A lysine on one strand of the bacillithiol system redox-active protein YtxJ, from a Planctomycetota bacterium, stands out in the site studied here: the starting nanobody surrounds it with aromatic, polar and acidic side chains. All structures below are predicted, and every verdict on binding is computed from them rather than measured.

Target: MPRSRAAAKLRGMTTRRITTKHEYEASFQAPLFLLFKHSPTCPISARAFREYEIFAAAHADVPTAWVHVIDERPLARDASARTGVEHQSPQALLLAHGKAVWNASHDAISRTSLAAACGAQRS

Starting nanobody: DVQLVESGGGLVQPGGSLRLSCAASGDSISNYLLGWYRQAPGKQRELVATINSKRTTYYADSVKGRFTISRDNAKNTVYLQMNSLRPEDTAVYYCNAMLVREGRPALDYWGQGTLVTVSS

Numbering runs sequentially along each chain and follows no antibody scheme. Each trial mutates the incumbent, meaning the best binder so far, which stays in place unless a variant improves on it.

## Trial 1: p.Tyr58Trp/p.Pro105Val

Binder Tyr58, in CDR2, rests against target Ala81 and Arg82 and hydrogen-bonds to the latter. Binder Pro105, in CDR3, only grazes target Val101 and Trp102. Would these mutations disrupt binding?

Result: Yes, predicted binding is far worse. No reliable pose emerges, so the contacts offer no explanation, and this trial alone cannot tell the two mutations apart.

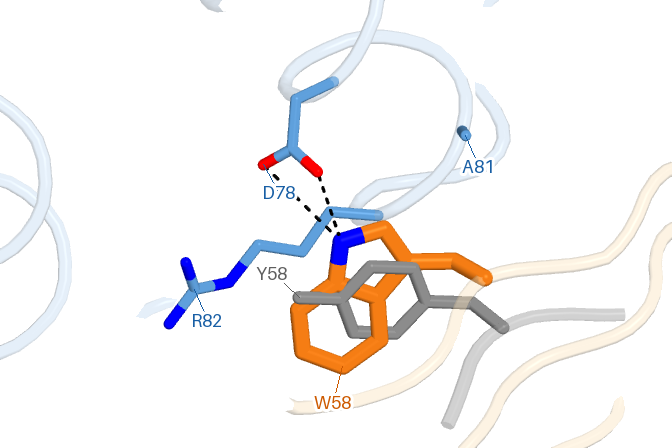
Close-up of p.Tyr58Trp, with the old side chain gray, the new one orange, and target Asp78, Ala81 and Arg82 blue. Throughout, dashed lines are the polar contacts of just the one model drawn; the description keeps to bonds found in a majority of the models.

## Trial 2: p.Tyr58Trp

Now binder Tyr58, lying on the target helix at Ala81 and Arg82, changes alone. True or false: variant and incumbent bind about equally?

Result: False; the variant is predicted to bind better and becomes the incumbent. Trp58 keeps the packing and hydrogen-bonds to target Asp78 instead of Arg82, while binder Met98 gains contact with target Val101. The broader ring probably covers the helix better. The earlier loss now points to p.Pro105Val, alone or in combination.

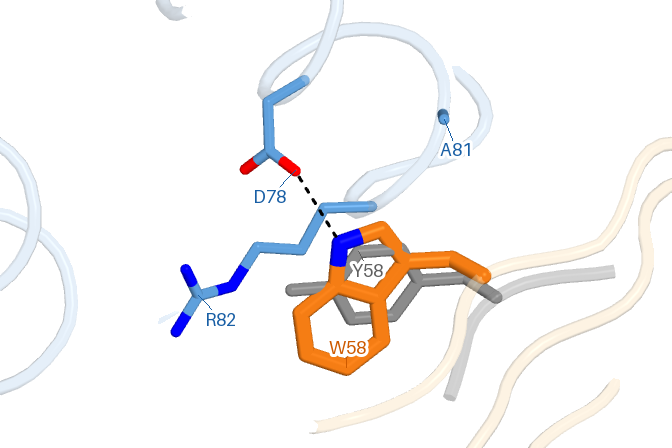
The p.Tyr58Trp mutation beside target Asp78, Ala81 and Arg82.

## Trial 3: p.Asn96Ser

Binder Asn96, in CDR3, hydrogen-bonds to the surrounded lysine, target Lys99. Does a variant with the shorter serine bind less well than the incumbent?

Result: No, it is predicted to bind about as well, and is not carried forward. Ser96 preserves the bond, and binder Asp108 gains packing against the lysine. A hydroxyl can apparently stand in for the amide.

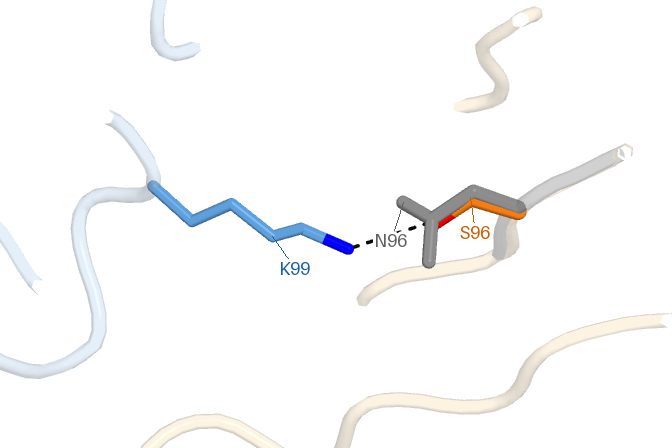
The p.Asn96Ser mutation beside target Lys99.

## Trial 4: p.Met98Arg

Binder Met98, in CDR3, lies against target Lys99 and Val101. Would arginine here disrupt binding?

Result: Yes, predicted binding weakens. Arg98 hydrogen-bonds to the backbone of target Ala100 and still touches Lys99, but brings like charges together. Binder Tyr37 and Asn96 lose their hydrogen bonds to the lysine, and binder Trp110 loses its packing there, suggesting that repulsion unsettles the whole cluster.

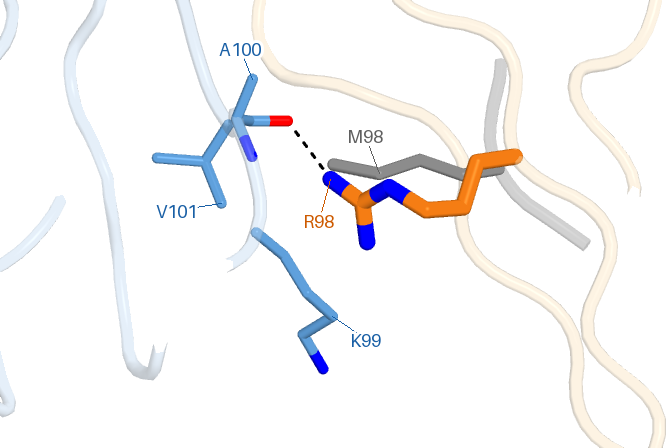
The p.Met98Arg mutation with target Lys99, Ala100 and Val101.

## Trial 5: p.Val100His

Binder Val100, in CDR3, makes only glancing contact with target Thr83, Val85, Ala100 and Asn103. True or false: histidine leaves binding about the same?

Result: False; computed binding improves, and this variant becomes the incumbent. His100 hydrogen-bonds to the backbones of target Thr83 and Ala100 and nestles against Gly84, Val85 and Ala100, although binder Glu102 loses its packing on target Asn103. The larger, polar ring seems to span a gap that valine leaves open.

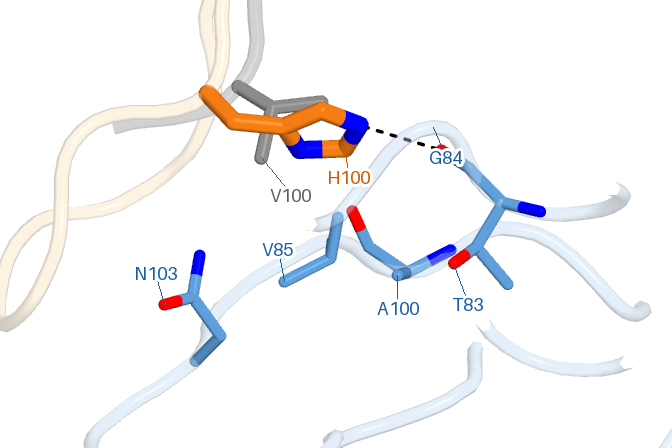
The p.Val100His mutation among target Thr83, Gly84, Val85, Ala100 and Asn103.

## Trial 6: p.Trp58Met/p.Met98Lys

Binder Trp58 bonds to target Asp78 and covers Ala81 and Arg82, while binder Met98 flanks target Lys99. Does this variant bind less well than the incumbent?

Result: Yes, far less well in the prediction, which yields no dependable pose. Repulsion between lysines would echo trial 4, but losing the aromatic ring may also contribute.

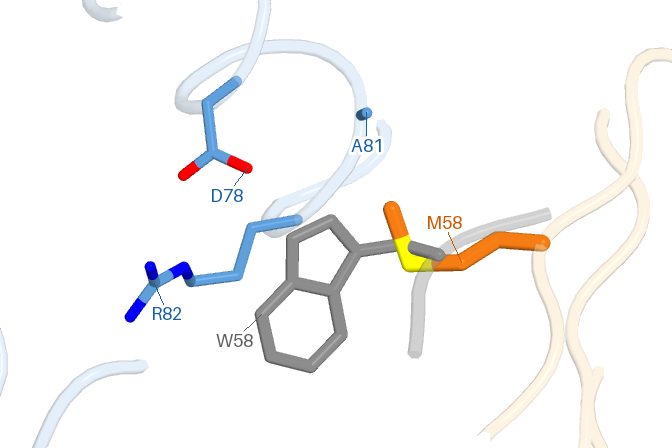
The p.Trp58Met mutation with target Asp78, Ala81 and Arg82.

## Trial 7: p.Leu33Glu

Binder Leu33, in CDR1, sits against target Thr83 and Gly84, where the helix gives way to a loop. Would glutamate disrupt binding?

Result: Yes, predicted binding falls sharply, and the binder cannot be placed with confidence. Burying a carboxylate is costly without a compensating partner, so this patch plausibly prefers a nonpolar side chain.

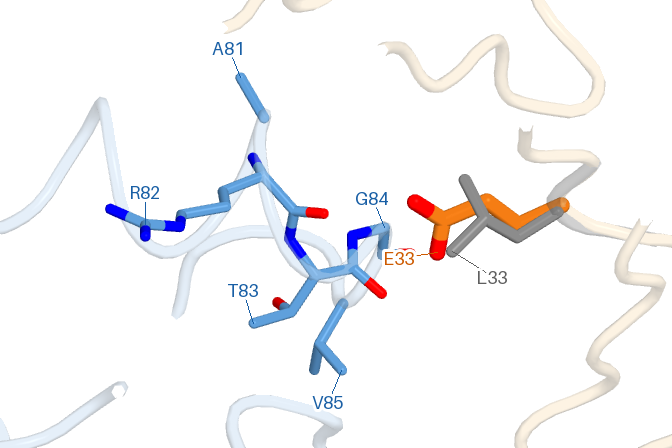
The p.Leu33Glu variant laid onto the incumbent's pose, with target Ala81 through Val85.

## Trial 8: p.Asn96Gly

Binder Asn96, a hydrogen-bond partner of target Lys99, becomes glycine. True or false: variant and incumbent bind about equally?

Result: False; the variant is predicted to bind far worse. Gly96 makes no lasting target contact, the pose shifts, and binder Tyr37 also loses its bond to the lysine. Since serine is tolerated, a polar side chain seems to matter here, though glycine's flexibility could play a part.

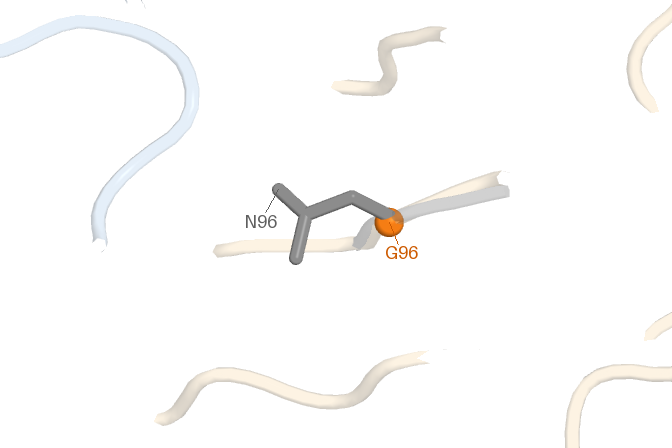
Close-up of p.Asn96Gly, with the old binder laid onto the new pose.

## Trial 9: p.Thr50Ala

Binder Thr50, in CDR2, hydrogen-bonds to the backbone of target Ala81. Does the alanine variant bind less well?

Result: Yes, modelled binding is weaker. Ala50 merely brushes target Ala81 and Arg82, and binder His100 loses its bond to the backbone of target Ala100. The threonine hydroxyl probably helps seat the binder against the helix.

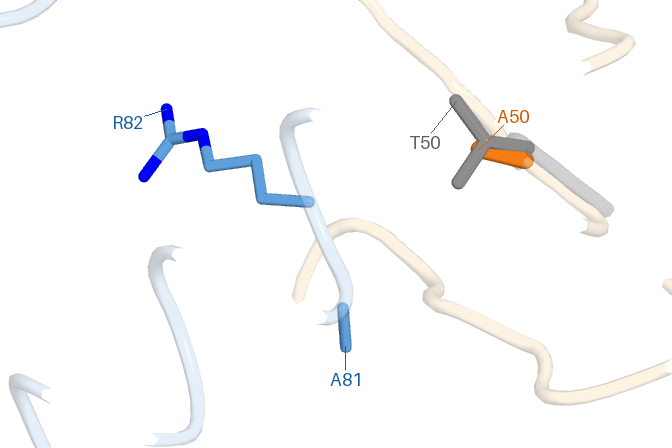
The p.Thr50Ala mutation beside target Ala81 and Arg82.

## Trial 10: p.Gly103Ile/p.Asp108Met

In CDR3, the backbone of binder Gly103 hydrogen-bonds to target Trp102 and Asn103, and binder Asp108 forms a salt bridge with target Lys99. Would these mutations disrupt binding?

Result: Yes, predicted binding is much poorer, with no trustworthy pose. Methionine cannot form the salt bridge, and branched isoleucine may strain the loop; either could be responsible.

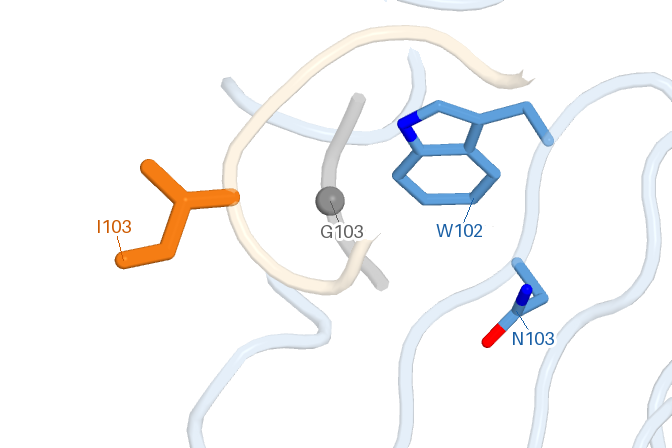
The p.Gly103Ile mutation, with the variant laid onto the incumbent's pose beside target Trp102 and Asn103.

## Trial 11: p.Trp58Asn/p.Gly103Leu

Binder Trp58 meets target Asp78, Ala81 and Arg82, while binder Gly103 bonds to target Trp102 and Asn103. True or false: this variant binds about as well as the incumbent?

Result: False; it is predicted to bind worse. Leu103 keeps its backbone bonds and adds packing on target Trp102 and Ala108, but Asn58 scarcely reaches target Arg82. Binder Asn52 and Thr56 pick up contacts with target Ala81, while binder Tyr37, Thr50 and His100 lose hydrogen bonds. The missing ring looks the likelier cause, though neither mutation is isolated.

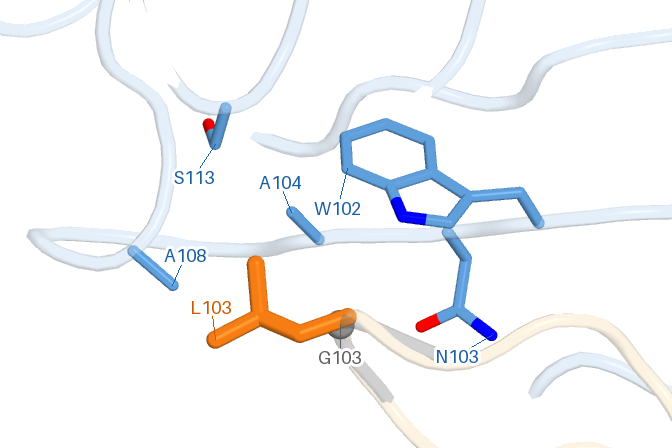
The p.Gly103Leu mutation with target Trp102, Asn103, Ala104, Ala108 and Ser113.

## Trial 12: p.Leu33Phe/p.Pro105Thr

Binder Leu33 leans on target Thr83 and Gly84, and binder Pro105 skims target Val101 and Trp102. Does this variant bind less well than the incumbent?

Result: No, it is predicted to bind better, and both mutations are carried forward. Phe33 extends the packing to target Arg82, while Thr105 only grazes target Val101, Trp102 and Gln121. The wider nonpolar ring is a plausible explanation, but the gain can be credited only to the pair.

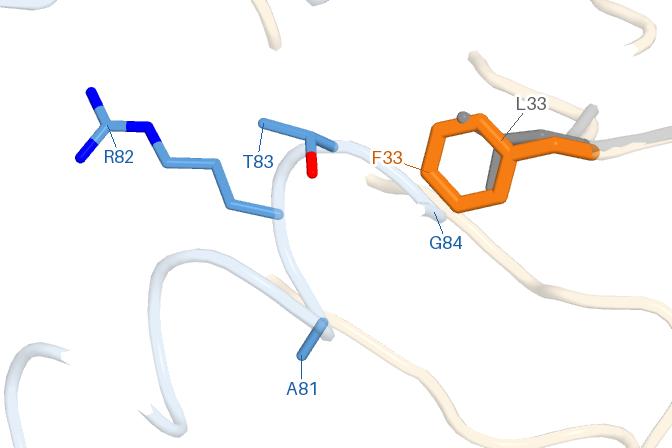
The p.Leu33Phe mutation with target Ala81, Arg82, Thr83 and Gly84.

## Trial 13: p.Arg101Pro

Binder Arg101, in CDR3, has only faint contact with target Asn103. Would proline disrupt binding?

Result: No, predicted binding looks undisturbed, and the incumbent stays. Pro101 is equally peripheral, which may explain the tolerance. A new bond from the backbone of binder His100 to target Asn103 brings no clear benefit.

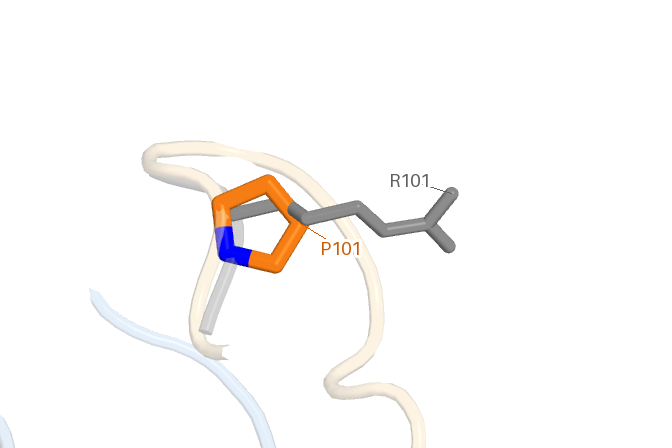
Close-up of p.Arg101Pro in the binder.

## Trial 14: p.Phe33Met/p.Trp58Tyr

Binder Phe33 spans target Arg82, Thr83 and Gly84, and binder Trp58 engages target Asp78, Ala81 and Arg82. True or false: variant and incumbent bind about equally?

Result: False; computed binding is worse. Met33 packs only against target Thr83, and binder Thr50 loses its bond to target Ala81. Tyr58 retains tryptophan's contacts, including the bond to target Asp78. Reduced coverage of the helix by either smaller side chain may explain the decline.

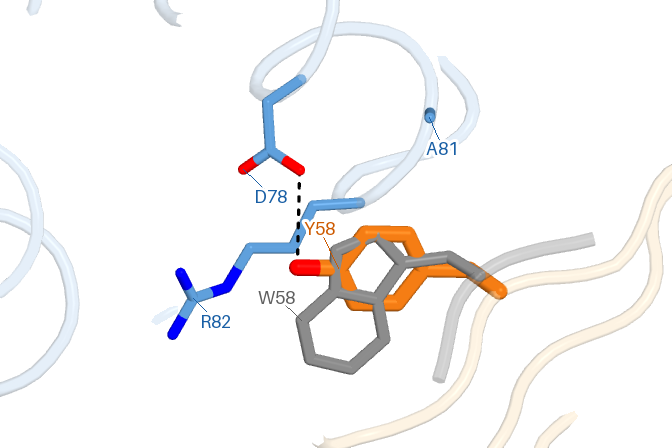
The p.Trp58Tyr mutation beside target Asp78, Ala81 and Arg82.

## Trial 15: p.Trp58Ser

Binder Trp58, bonded to target Asp78 and resting on Ala81 and Arg82, becomes serine. Does this variant bind less well?

Result: Yes, it is predicted to bind far less well. Ser58 hardly reaches target Ala81 and Arg82, the Asp78 bond disappears, and binder Thr50 again loses its hydrogen bond. This single mutation is strong evidence that the position needs a large side chain.

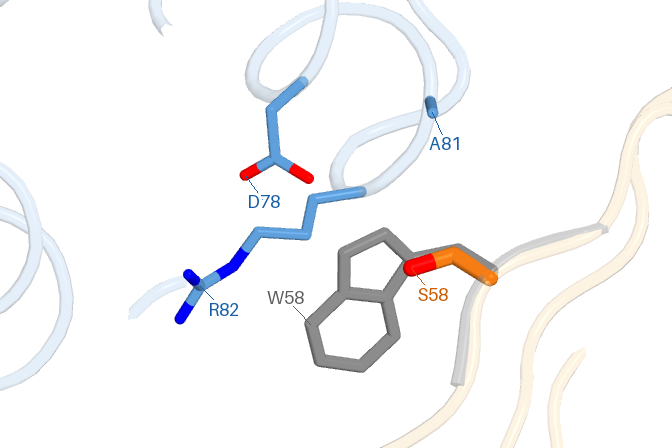
The p.Trp58Ser mutation with target Asp78, Ala81 and Arg82.

## Trial 16: p.Thr57Val

Binder Thr57, in CDR2, lightly touches target Ala81. Would valine disrupt binding?

Result: No, modelled binding is about the same, so the incumbent remains. Val57 has a similar shape and the same marginal contact, suggesting that this hydroxyl, unlike that of binder Thr50, contributes little.

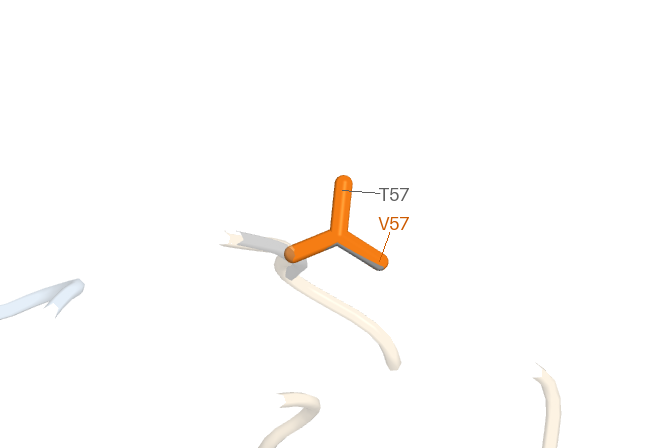
Close-up of p.Thr57Val in the binder.

## Trial 17: p.Asn96Arg/p.Gly103Arg

Binder Asn96 bonds to target Lys99, and binder Gly103 to target Trp102 and Asn103. True or false: arginine at both positions leaves binding about equal?

Result: False; predicted binding is far worse. Arg96 presses a positive charge against target Lys99, which loses its contacts with binder Tyr37 and Met98. Arg103 keeps the backbone bond to target Asn103 and reaches Ala108, but loses the bond to Trp102. Repulsion is a likely contributor, as in trial 4, though the two effects cannot be separated.

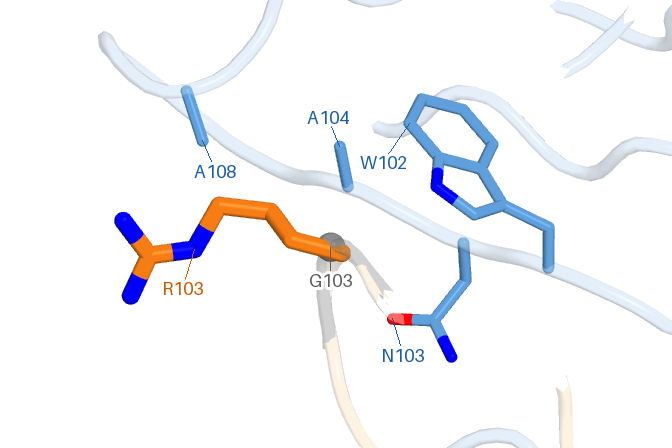
The p.Gly103Arg mutation with target Trp102, Asn103, Ala104 and Ala108.

## Trial 18: p.Gly103Asp/p.Asp108Asn

Binder Gly103 holds target Trp102 and Asn103 through its backbone, while binder Asp108 pairs with the charge of target Lys99. Does this variant bind less well than the incumbent?

Result: Yes, far less well by prediction, and no convincing pose is found. As in trial 10, both the glycine and the salt-bridging acid are replaced, so their separate roles remain unresolved.

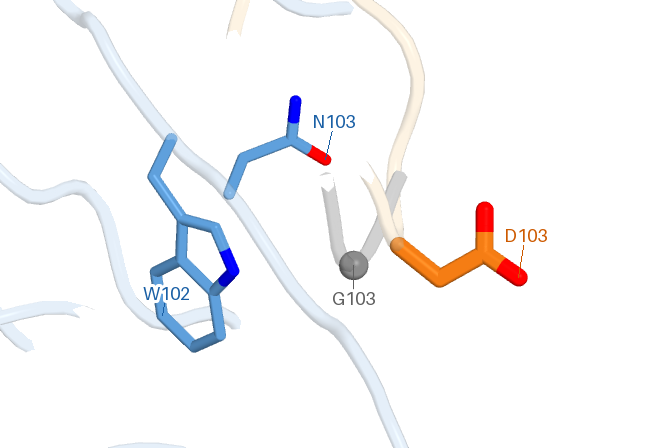
The p.Gly103Asp mutation, with the variant laid onto the incumbent's pose beside target Trp102 and Asn103.

## What the target wants

The best design overall comes from trial 12 and carries p.Leu33Phe/p.Tyr58Trp/p.Val100His/p.Pro105Thr. It is predicted to bind far better than the starting nanobody, with a confidently modelled interface.

Final nanobody: DVQLVESGGGLVQPGGSLRLSCAASGDSISNYFLGWYRQAPGKQRELVATINSKRTTWYADSVKGRFTISRDNAKNTVYLQMNSLRPEDTAVYYCNAMLHREGRTALDYWGQGTLVTVSS

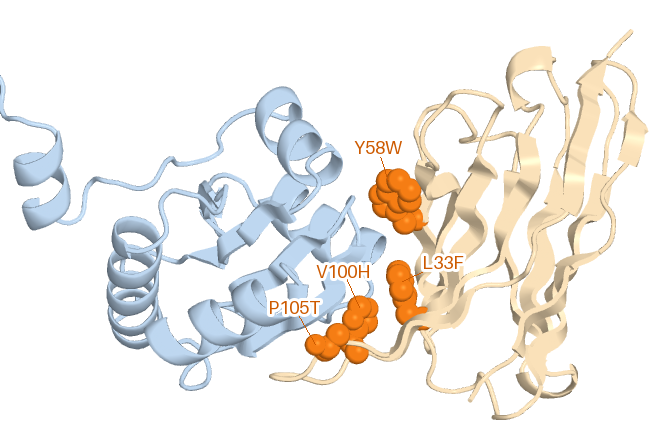
The whole final complex, with the target pale blue, the binder pale orange, and side chains that differ from the start as orange spheres.

Around target Lys99, the predictions favor a compact hydrogen-bond partner at binder position 96, either asparagine or serine, and uncharged methionine at 98. Binder Tyr37, Trp110 and Asp108 complete this cluster, although none is tested alone.

Along the target helix and loop from Asp78 to Val85, they favor broad rings and well-placed polar groups on the binder: tryptophan at 58, threonine at 50, histidine at 100, and a nonpolar residue at 33, where phenylalanine does best in company with Thr105. The target strand from Val101 to Ser105 is held largely through backbone hydrogen bonds involving binder Glu102, Gly103 and Ala106. Binder Asp61 adds a salt bridge to target Lys21, while peripheral binder positions 57 and 101 tolerate the changes tried.

The predictions argue against positive charge beside target Lys99, an acid at binder position 33, and cutting back the binder's side chains to alanine at 50, serine at 58 or glycine at 96. Valine at binder position 105 is suspect, and replacing binder Gly103 and Asp108 together is strongly disfavored.